Client: The target is the plasmid replication, integration and excision activator from Micromonosporaceae.

Target sequence: MVPLTLKVPVPFDYVFPAGVLCLGVEAAVDFDRRNEPDSQVRDKETGERVWVVRVLDLDPAAGKFGRTTEVKVKICAPQQPVPPASAVPGYPPAIEFDGLTLTPYVDSQRCKGAGSCKARMAYSLRATSIRPAVVGAAA

Starting binder sequence: GGKGGKKEEKEERELLLEFLENLRFMYMILLFNLLRIMRHYSARERRRVAAEGRRAYERAARRIRKAKSSFERVKIFQEFLRFFQRLFRKYAQ

This is the structural model for those sequences.
Amino acid sequence: MVPLTLKVPVPFDYVFPAGVLCLGVEAAVDFDRRNEPDSQVRDKETGERVWVVRVLDLDPAAGKFGRTTEVKVKICAPQQPVPPASAVPGYPPAIEFDGLTLTPYVDSQRCKGAGSCKARMAYSLRATSIRPAVVGAAA
Amino acid sequence: GGKGGKKEEKEERELLLEFLENLRFMYMILLFNLLRIMRHYSARERRRVAAEGRRAYERAARRIRKAKSSFERVKIFQEFLRFFQRLFRKYAQ
């Protein structure tokens, strides 16, 4: 089966209608190169460093149909993205993503053969940057 | 038959529902993007292409329901994605 690559722009509000809280940002490390001086994953198209932003999806329906409430969004940028200050001290900041894209892929980890294959479709998310969440009260 | 059989049937039904929900999710995103790319086309042309996309989605959903394995369902899903990829290529130029 030939892999299908399809990277689709998506509106932030469509993917995260309840918004997200930023749990942290870290470098994406290539496990196979973890012992090298520059082991951070770089985007194949741009050569830029890949960062992982962990977010908590605030949608009450999160975790249905194989999805989880903690979601990773990758950002390609020369410098580590910095989350905004939280509007509520002591709590993770509410953020949004600019340039959000979604890539479907086949998750075949539980495929044991034609008769017992539990392969499923999954998604990965990328963005170009982080921004503070928009406050809807001024609308 | 026994309790093991019912548990397996429930798990298979839940996986089927996951395939169908993911198909609907992807269809809505793909249609949104296709129509945005086509914003300079006439409303009639946009409606015609949207109907084509809807028919492809409905066919994929029917085929996924009738499929007997997750392997078949993945193939049907991928065929649906390739169909939209071709539409994007056609109208993005």
């Amino acid at each position: 089966m030939v892999p299908l690559t399809l990277k689709v722009p998506v509106p932030f509000d469509y993917v995260f209608p309840a918004g997200v809280l930023c749990l942290g940002v870290e470098a994406a490390v290539d496990f196979d190169r973890r012992n090298e001086p520059d082991s951070q994953v770089r985007d194949k198209e741009t050569g830029e460093r890949v960062w992982v932003v962990r977010v908590l999806d605030l949608d009450p329906a999160a975790g249905k149909f194989g999805r989880t409430t903690e979601v990773k969004v990758k950002i390609c940028a020369p410098q580590q993205p910095v989350p905004p200050a939280s509007a509520v001290p002591g709590y993770p900041p509410a953020i949004e993503f600019d340039g959000l894209t979604l890539t479907p892929y086949v998750d075949s980890q539980r495929c044991k053969g034609a008769g017992s294959c539990k392969a499923r479709m999954a998604y990965s998310l990328r963005a170009t940057s982080i921004r503070p969440a928009v406050v809807g009260a001024a609308a | 038959g026994g309790k093991g059989g019912k548990k397996e049937e429930k798990e298979e039904r839940e996986l089927l529902l996951e395939f169908l929900e993911n198909l609907r999710f992807m269809y809505m995103i793909l249609l949104f993007n296709l129509l945005r790319i086509m914003r300079h086309y006439s409303a009639r042309e946009r409606r015609r292409v949207a109907a084509e996309g809807r028919r492809a989605y409905e066919r994929a959903a029917r085929r996924i329901r009738k499929a007997k394995s997750s392997f078949e369902r993945v193939k049907i899903f991928q065929e649906f994605l390739r169909f939209f990829q071709r539409l994007f290529r056609k109208y993005a130029q």

Consultant: Every structure and every effect on binding discussed here is computed, not measured.

Client: The first variant pairs L15A with F77I. In the starting binder, Leu15 on helix 1 rests against target Lys118, and Phe77 on helix 3 against target Met121. Which way does affinity shift?

Consultant: Sharply downward, by prediction. The binder has no reliable placement on the target, so there are no new contacts to read. Both side chains shrink, which may loosen the packing, but neither mutation can be blamed alone.

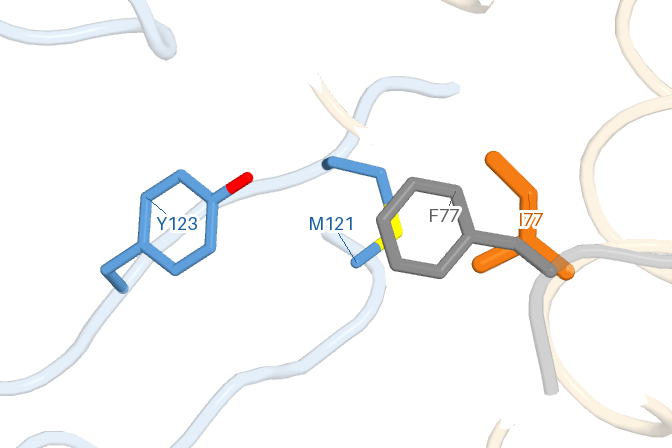
F77I beside target Met121 and Tyr123, with the old side chain gray, the new one orange and target residues blue. The close-ups each come from a single predicted structure, whose polar contacts are dashed; only those that persist from model to model count as bonds in the text.

Client: Binder Glu18 touches target Phe65 and forms a salt bridge with Arg120, while binder Leu81 nestles among target Leu4, Leu6 and Pro104. What is the net effect of E18V with L81P?

Consultant: A large predicted loss in binding, with no dependable bound structure. Valine cannot form the salt bridge, and proline may distort helix 3, though their effects cannot be separated.

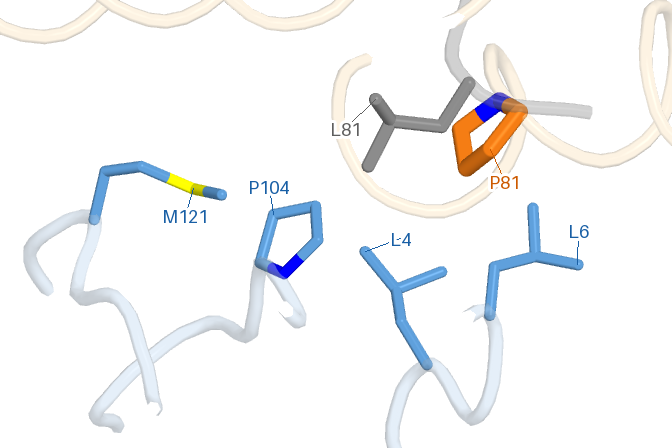
L81P with target Leu4, Leu6, Pro104 and Met121.

Client: Binder Met28, on helix 1, lies against target Tyr14. Would M28R make it bind any differently?

Consultant: No, essentially no differently in the model. Arginine keeps that contact and adds a hydrogen bond to Tyr14, perhaps only repaying the cost of drawing a charged group away from water. The starting design remains the running best.

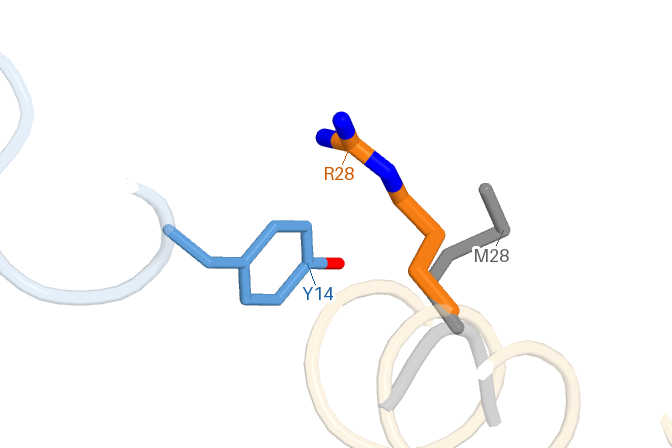
M28R next to target Tyr14.

Client: E18Q with F19S alters the binder glutamate that meets target Phe65 and Arg120, and the phenylalanine that leans on target Arg120 and Met121. In which direction does affinity move?

Consultant: Neither; predicted affinity is about unchanged. Gln18 only grazes Arg120, Ser19 makes no lasting contact, and binder Asn22 loses a hydrogen bond to target Tyr123. The salt bridge and the Phe19 ring appear dispensable here.

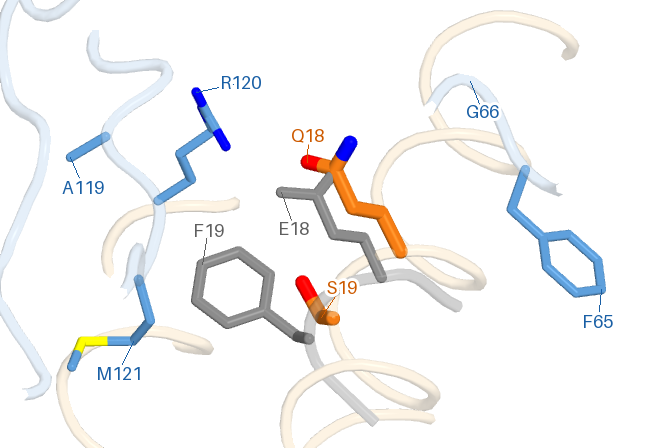
E18Q and F19S near target Phe65, Arg120 and Met121.

Client: On binder helix 3, Ser70 touches target Lys118, and Val74 sits among target Val106, Ala119 and Met121. What do S70I and V74Q do to binding overall?

Consultant: A large net loss is predicted, and the complex cannot be modelled with confidence. Glutamine brings a longer, polar group to a nonpolar patch, and isoleucine adds bulk beside the target loop. Either could be responsible.

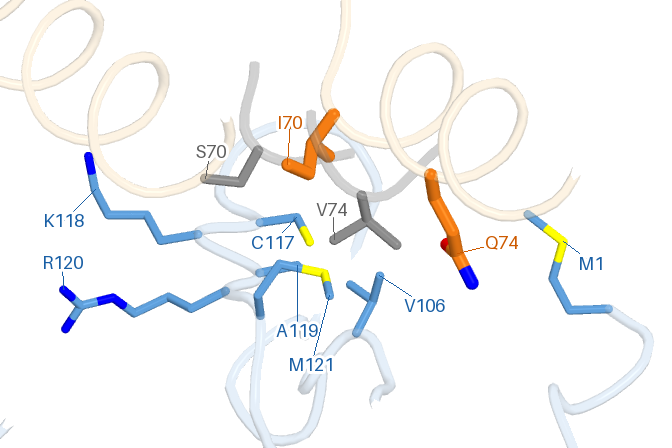
S70I and V74Q with target Val106, Lys118, Ala119 and Met121.

Client: Would L15T alone, replacing the binder leucine against target Lys118, change binding?

Consultant: Yes, binding is expected to weaken. Thr15 has no stable contact, and the binder also loses the Glu18 salt bridge, an Asn22 hydrogen bond to target Tyr123, and Phe25 packing against target Tyr14. Threonine is shorter and less suited to a helix, so it may unsettle how helix 1 lies.

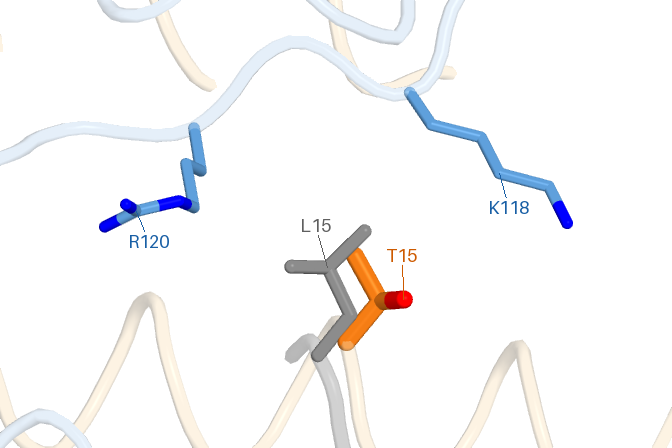
L15T beside target Lys118 and Arg120.

Client: Next is E18Q with F32Y. Binder Glu18 meets target Phe65 and Arg120, and binder Phe32, farther along helix 1, covers target Pro11. Does affinity go up or down?

Consultant: Neither, according to the prediction. Gln18 keeps Phe65 but gives up the salt bridge, Tyr32 still covers Pro11, and binder Asn22 loses a hydrogen bond to target Tyr123. Tyrosine probably offers the proline much the same flat face.

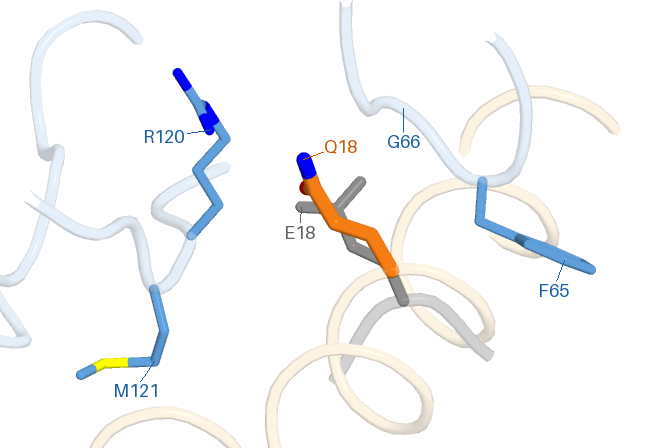
E18Q with target Phe65, Gly66 and Arg120.

Client: Binder Lys75, on helix 3, has no consistent contact with the target. What is the net effect of K75Y?

Consultant: No net effect is predicted, and the tyrosine finds no partner either. Elsewhere, gains and losses may cancel: binder Ser70 gains a hydrogen bond to the backbone of target Ala119, for instance, while binder Phe25 and Met28 stop packing against target Tyr14.

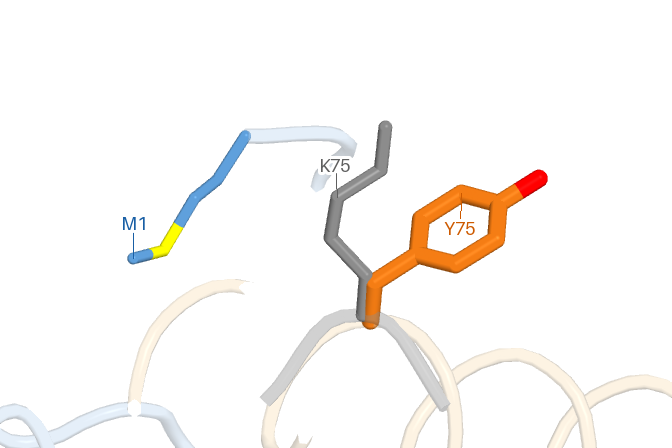
K75Y with target Met1.

Client: Would V74L alone bind any differently, given the binder valine's place among target Val106, Ala119 and Met121?

Consultant: Yes, far more weakly by prediction, with no trustworthy bound arrangement. Leucine is also nonpolar, but longer and differently branched, which suggests a tight space where shape matters as well as chemistry.

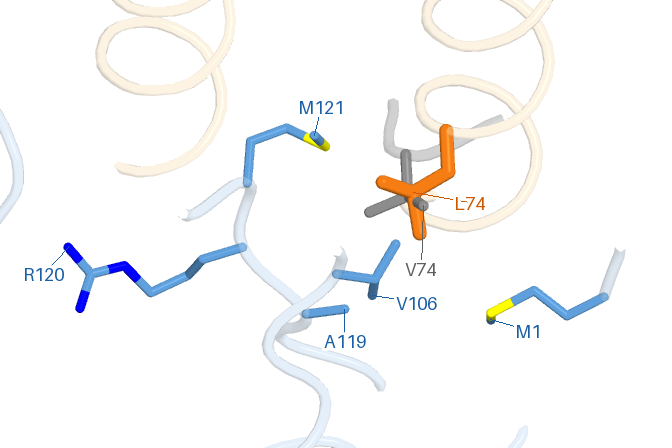
V74L amid target Val106, Ala119 and Met121.

Client: Binder Gln78, on helix 3, only brushes target Leu4 and Val106. Which way does Q78N move affinity?

Consultant: Downward; modelled affinity drops. Asn78 lightly touches the same residues plus target Met121, and binder Ser70 gains packing and a hydrogen bond with target Ala119. These contacts do not explain the loss.

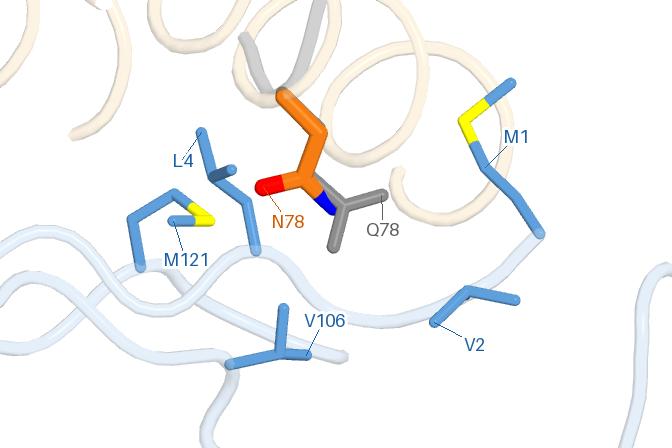
Q78N near target Leu4, Val106 and Met121.

Client: Binder Glu21, on helix 1, lies against target Phe65. What is the net result of E21Y?

Consultant: A large gain in predicted binding, so this variant becomes the running best. Tyr21 packs against target Phe65 and Arg67 and hydrogen bonds to Arg67. An aromatic ring with a polar tip probably matches this loop better than a carboxylate does, outweighing the loss of binder Asn22's hydrogen bond to the target Met121 backbone.

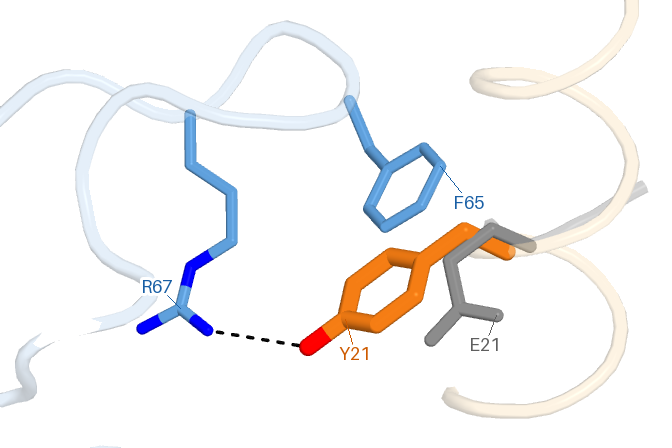
E21Y with target Phe65 and Arg67.

Client: With E21Y carried forward, would M28R make a difference? In the starting binder, Met28 touches target Tyr14.

Consultant: No, computed binding is essentially the same. This time Arg28 has no persistent target contact. Since arginine is neutral with or without a bond to Tyr14, the position seems to contribute little.

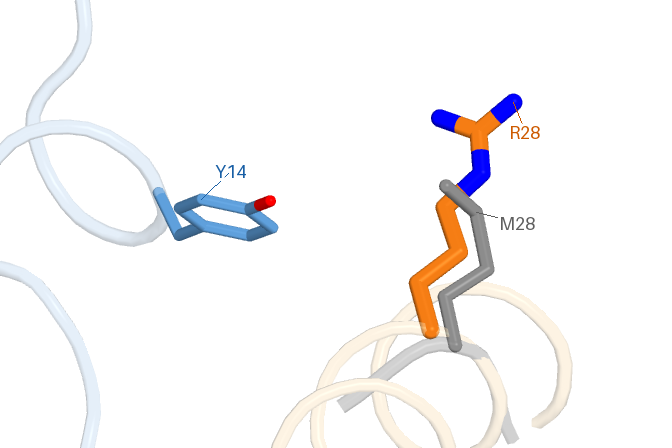
M28R and target Tyr14.

Client: In the running best, Ile29 on helix 1 contacts target Val8, Val10, Pro11 and Tyr14. Where does I29V send affinity?

Consultant: Downward, in the prediction. Val29 keeps Val8 and Val10 but loses Pro11 and Tyr14, and hydrogen bonds from binder Asn22 and Phe25 disappear, despite some gains elsewhere. With one carbon fewer, valine probably fills this nonpolar patch less completely.

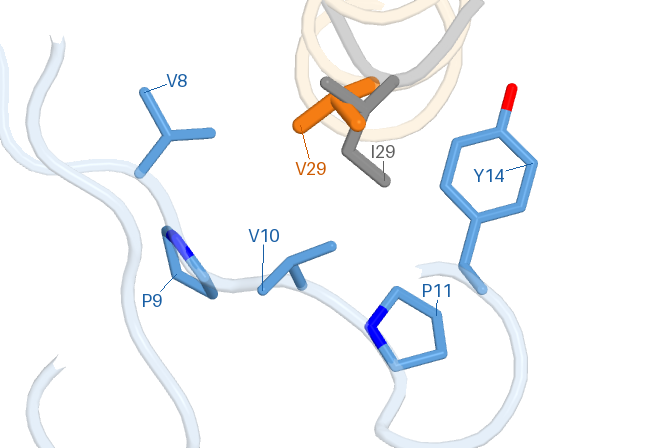
I29V among target Val8, Val10, Pro11 and Tyr14.

Client: Binder Phe19 leans on target Arg120 and Met121, and binder Phe77 also meets Met121. What is the net effect of F19Y with F77S?

Consultant: A large predicted loss, leaving the binder's placement uncertain. Serine would remove much of the nonpolar cover over Met121. Because position 19 tolerates serine in an earlier pair, F77S is the likelier cause, though it is not isolated.

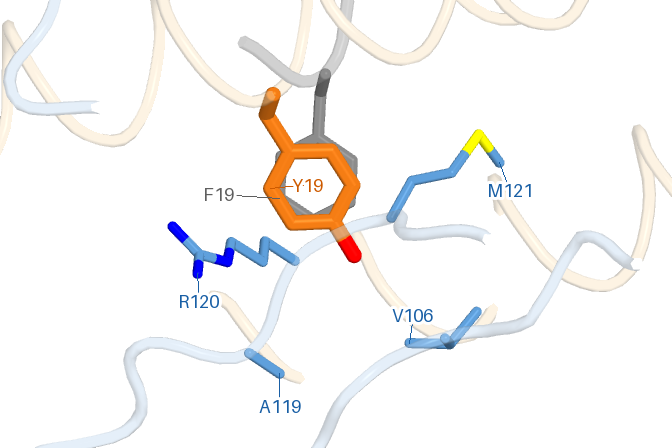
F19Y near target Ala119, Arg120 and Met121.

Client: Binder Glu14, on helix 1, makes no regular contact with the target. Would E14R alter binding?

Consultant: No, essentially no change is expected. Arg14 is similarly unengaged, although binder Leu17 loses its contact with target Phe65. Reversing the charge seems to matter little at this position.

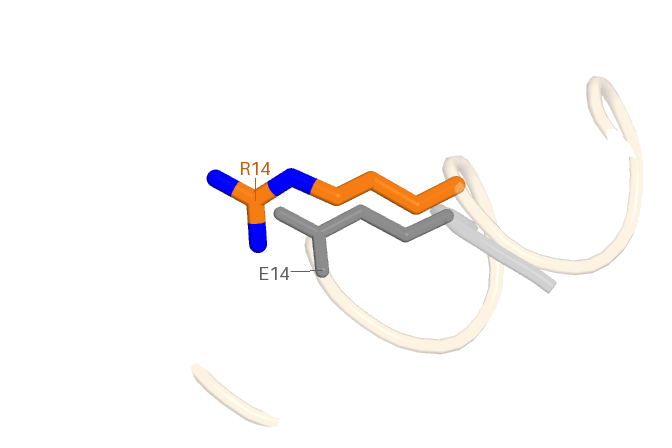
E14R, with no target residue close enough to be drawn.

Client: Now consider F19H with I29S. Binder Phe19 touches target Arg120 and Met121, and binder Ile29 touches target Val8, Val10, Pro11 and Tyr14. Which way does affinity go?

Consultant: Steeply downward, as modelled. His19 keeps only Arg120, while Ser29 merely skims target Val8, Val10, Tyr14 and Leu102. A small polar residue probably suits that patch poorly, consistent with I29V, but histidine may share the blame.

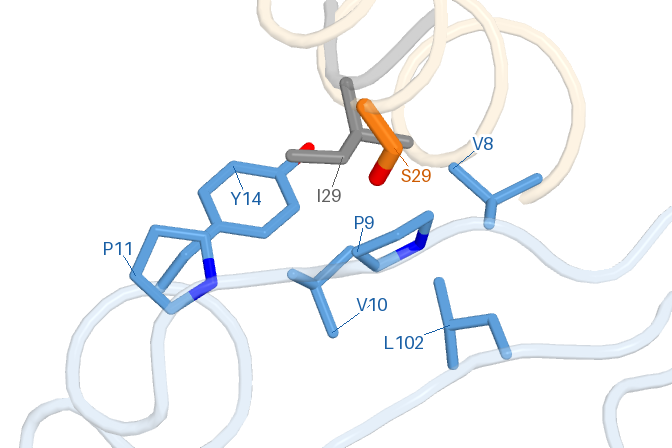
I29S with target Val8, Val10, Tyr14 and Leu102.

Client: What is the overall effect of L17E with I29V? Binder Leu17, on helix 1, rests on target Phe65, and binder Ile29 fills that same patch around target Val10.

Consultant: A large net loss in computed binding. Val29 again keeps only target Val8 and Val10, and neither Glu17 nor binder Glu18 holds on to Phe65. The drop exceeds that of I29V alone, suggesting that a charge is a poor substitute for leucine beside this ring.

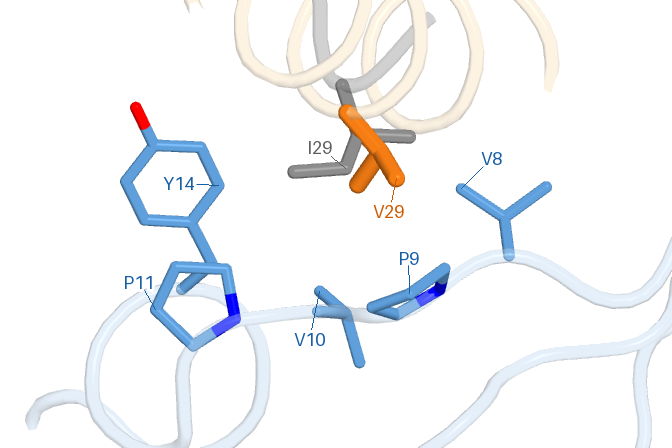
I29V beside target Val8, Val10, Pro11 and Tyr14.

Client: Binder Asn22, on helix 1, packs against and hydrogen bonds to target Tyr123. Binder Val74 now touches target Val106, Ala119, Arg120 and Met121. Would N22I with V74Y bind any differently?

Consultant: Yes, much more weakly by prediction, and no convincing complex emerges. Isoleucine's side chain cannot hydrogen bond, and tyrosine probably crowds a site that does not tolerate even leucine. The cost of each alone is unknown.

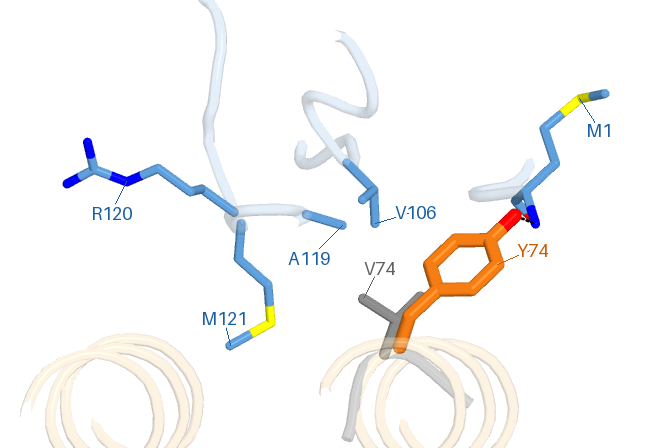
V74Y with target Val106, Ala119, Arg120 and Met121.

Client: Binder Ile29 contacts target Val8, Val10, Pro11 and Tyr14, whereas binder Phe32 only grazes Pro11 in the running best. In which direction does I29V with F32W shift affinity?

Consultant: Upward; predicted affinity rises, and this becomes the running best. Val29 keeps only Val10, but Trp32 spreads over target Pro9, Pro11 and Tyr14, and binder Asn22 regains its hydrogen bond to the target Met121 backbone. Since I29V alone is unfavorable, the gain probably comes from tryptophan, whose broad ring covers surface that valine leaves open. Whether it would do better still with Ile29 is untested.

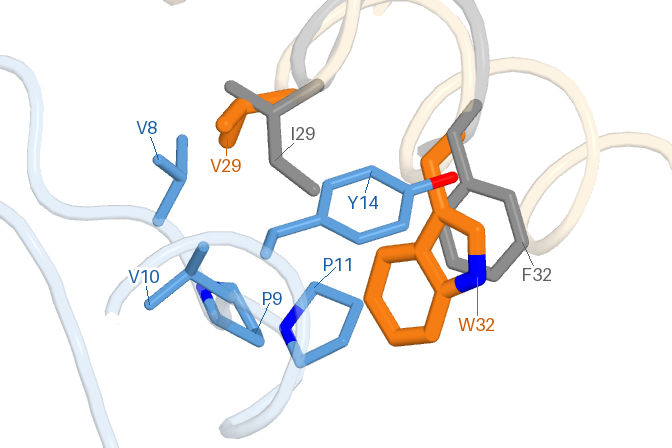
I29V and F32W with target Pro9, Val10, Pro11 and Tyr14.

Client: Which design is best overall?

Consultant: The one carrying E21Y, I29V and F32W. It is predicted to bind far better than the starting design, and its interface is modelled with confidence.

Final sequence: GGKGGKKEEKEERELLLEFLYNLRFMYMVLLWNLLRIMRHYSARERRRVAAEGRRAYERAARRIRKAKSSFERVKIFQEFLRFFQRLFRKYAQ

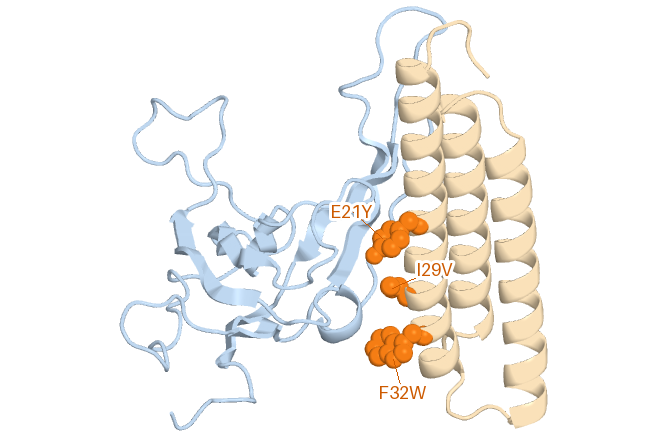
The whole final complex, with the target pale blue, the binder pale orange and the side chains changed by E21Y, I29V and F32W as orange spheres.

Client: So what does this target want from a binder?

Consultant: The predictions favor large aromatic side chains where binder helix 1 meets the target's loops: Tyr21 against target Phe65 and Arg67, and Trp32 across target Pro9, Pro11 and nearby Tyr14. Between them, binder Asn22 supplies hydrogen bonds, while binder Phe25 and Met26, neither of them varied, cover target Leu102 and Tyr123. Leucine appears preferable at binder positions 15 and 17. Position 29 favors a nonpolar residue, with valine coming out ahead only alongside Trp32.

On helix 3, the predictions favor compact Val74 against target Val106, Ala119 and Met121, and glutamine over asparagine at 78. They also support keeping binder Phe77 on target Met121 and binder Leu81 among target Leu4, Leu6 and Pro104, though that evidence comes from paired mutations.

They argue against extra bulk at binder position 74, and probably against small polar residues at 29 or 77, a negative charge at 17, and proline within helix 3. The substitutions tried at 14, 28 and 75, and the pairs containing E18Q, leave predicted binding about the same, so close nonpolar fit appears to matter more here than charge pairing.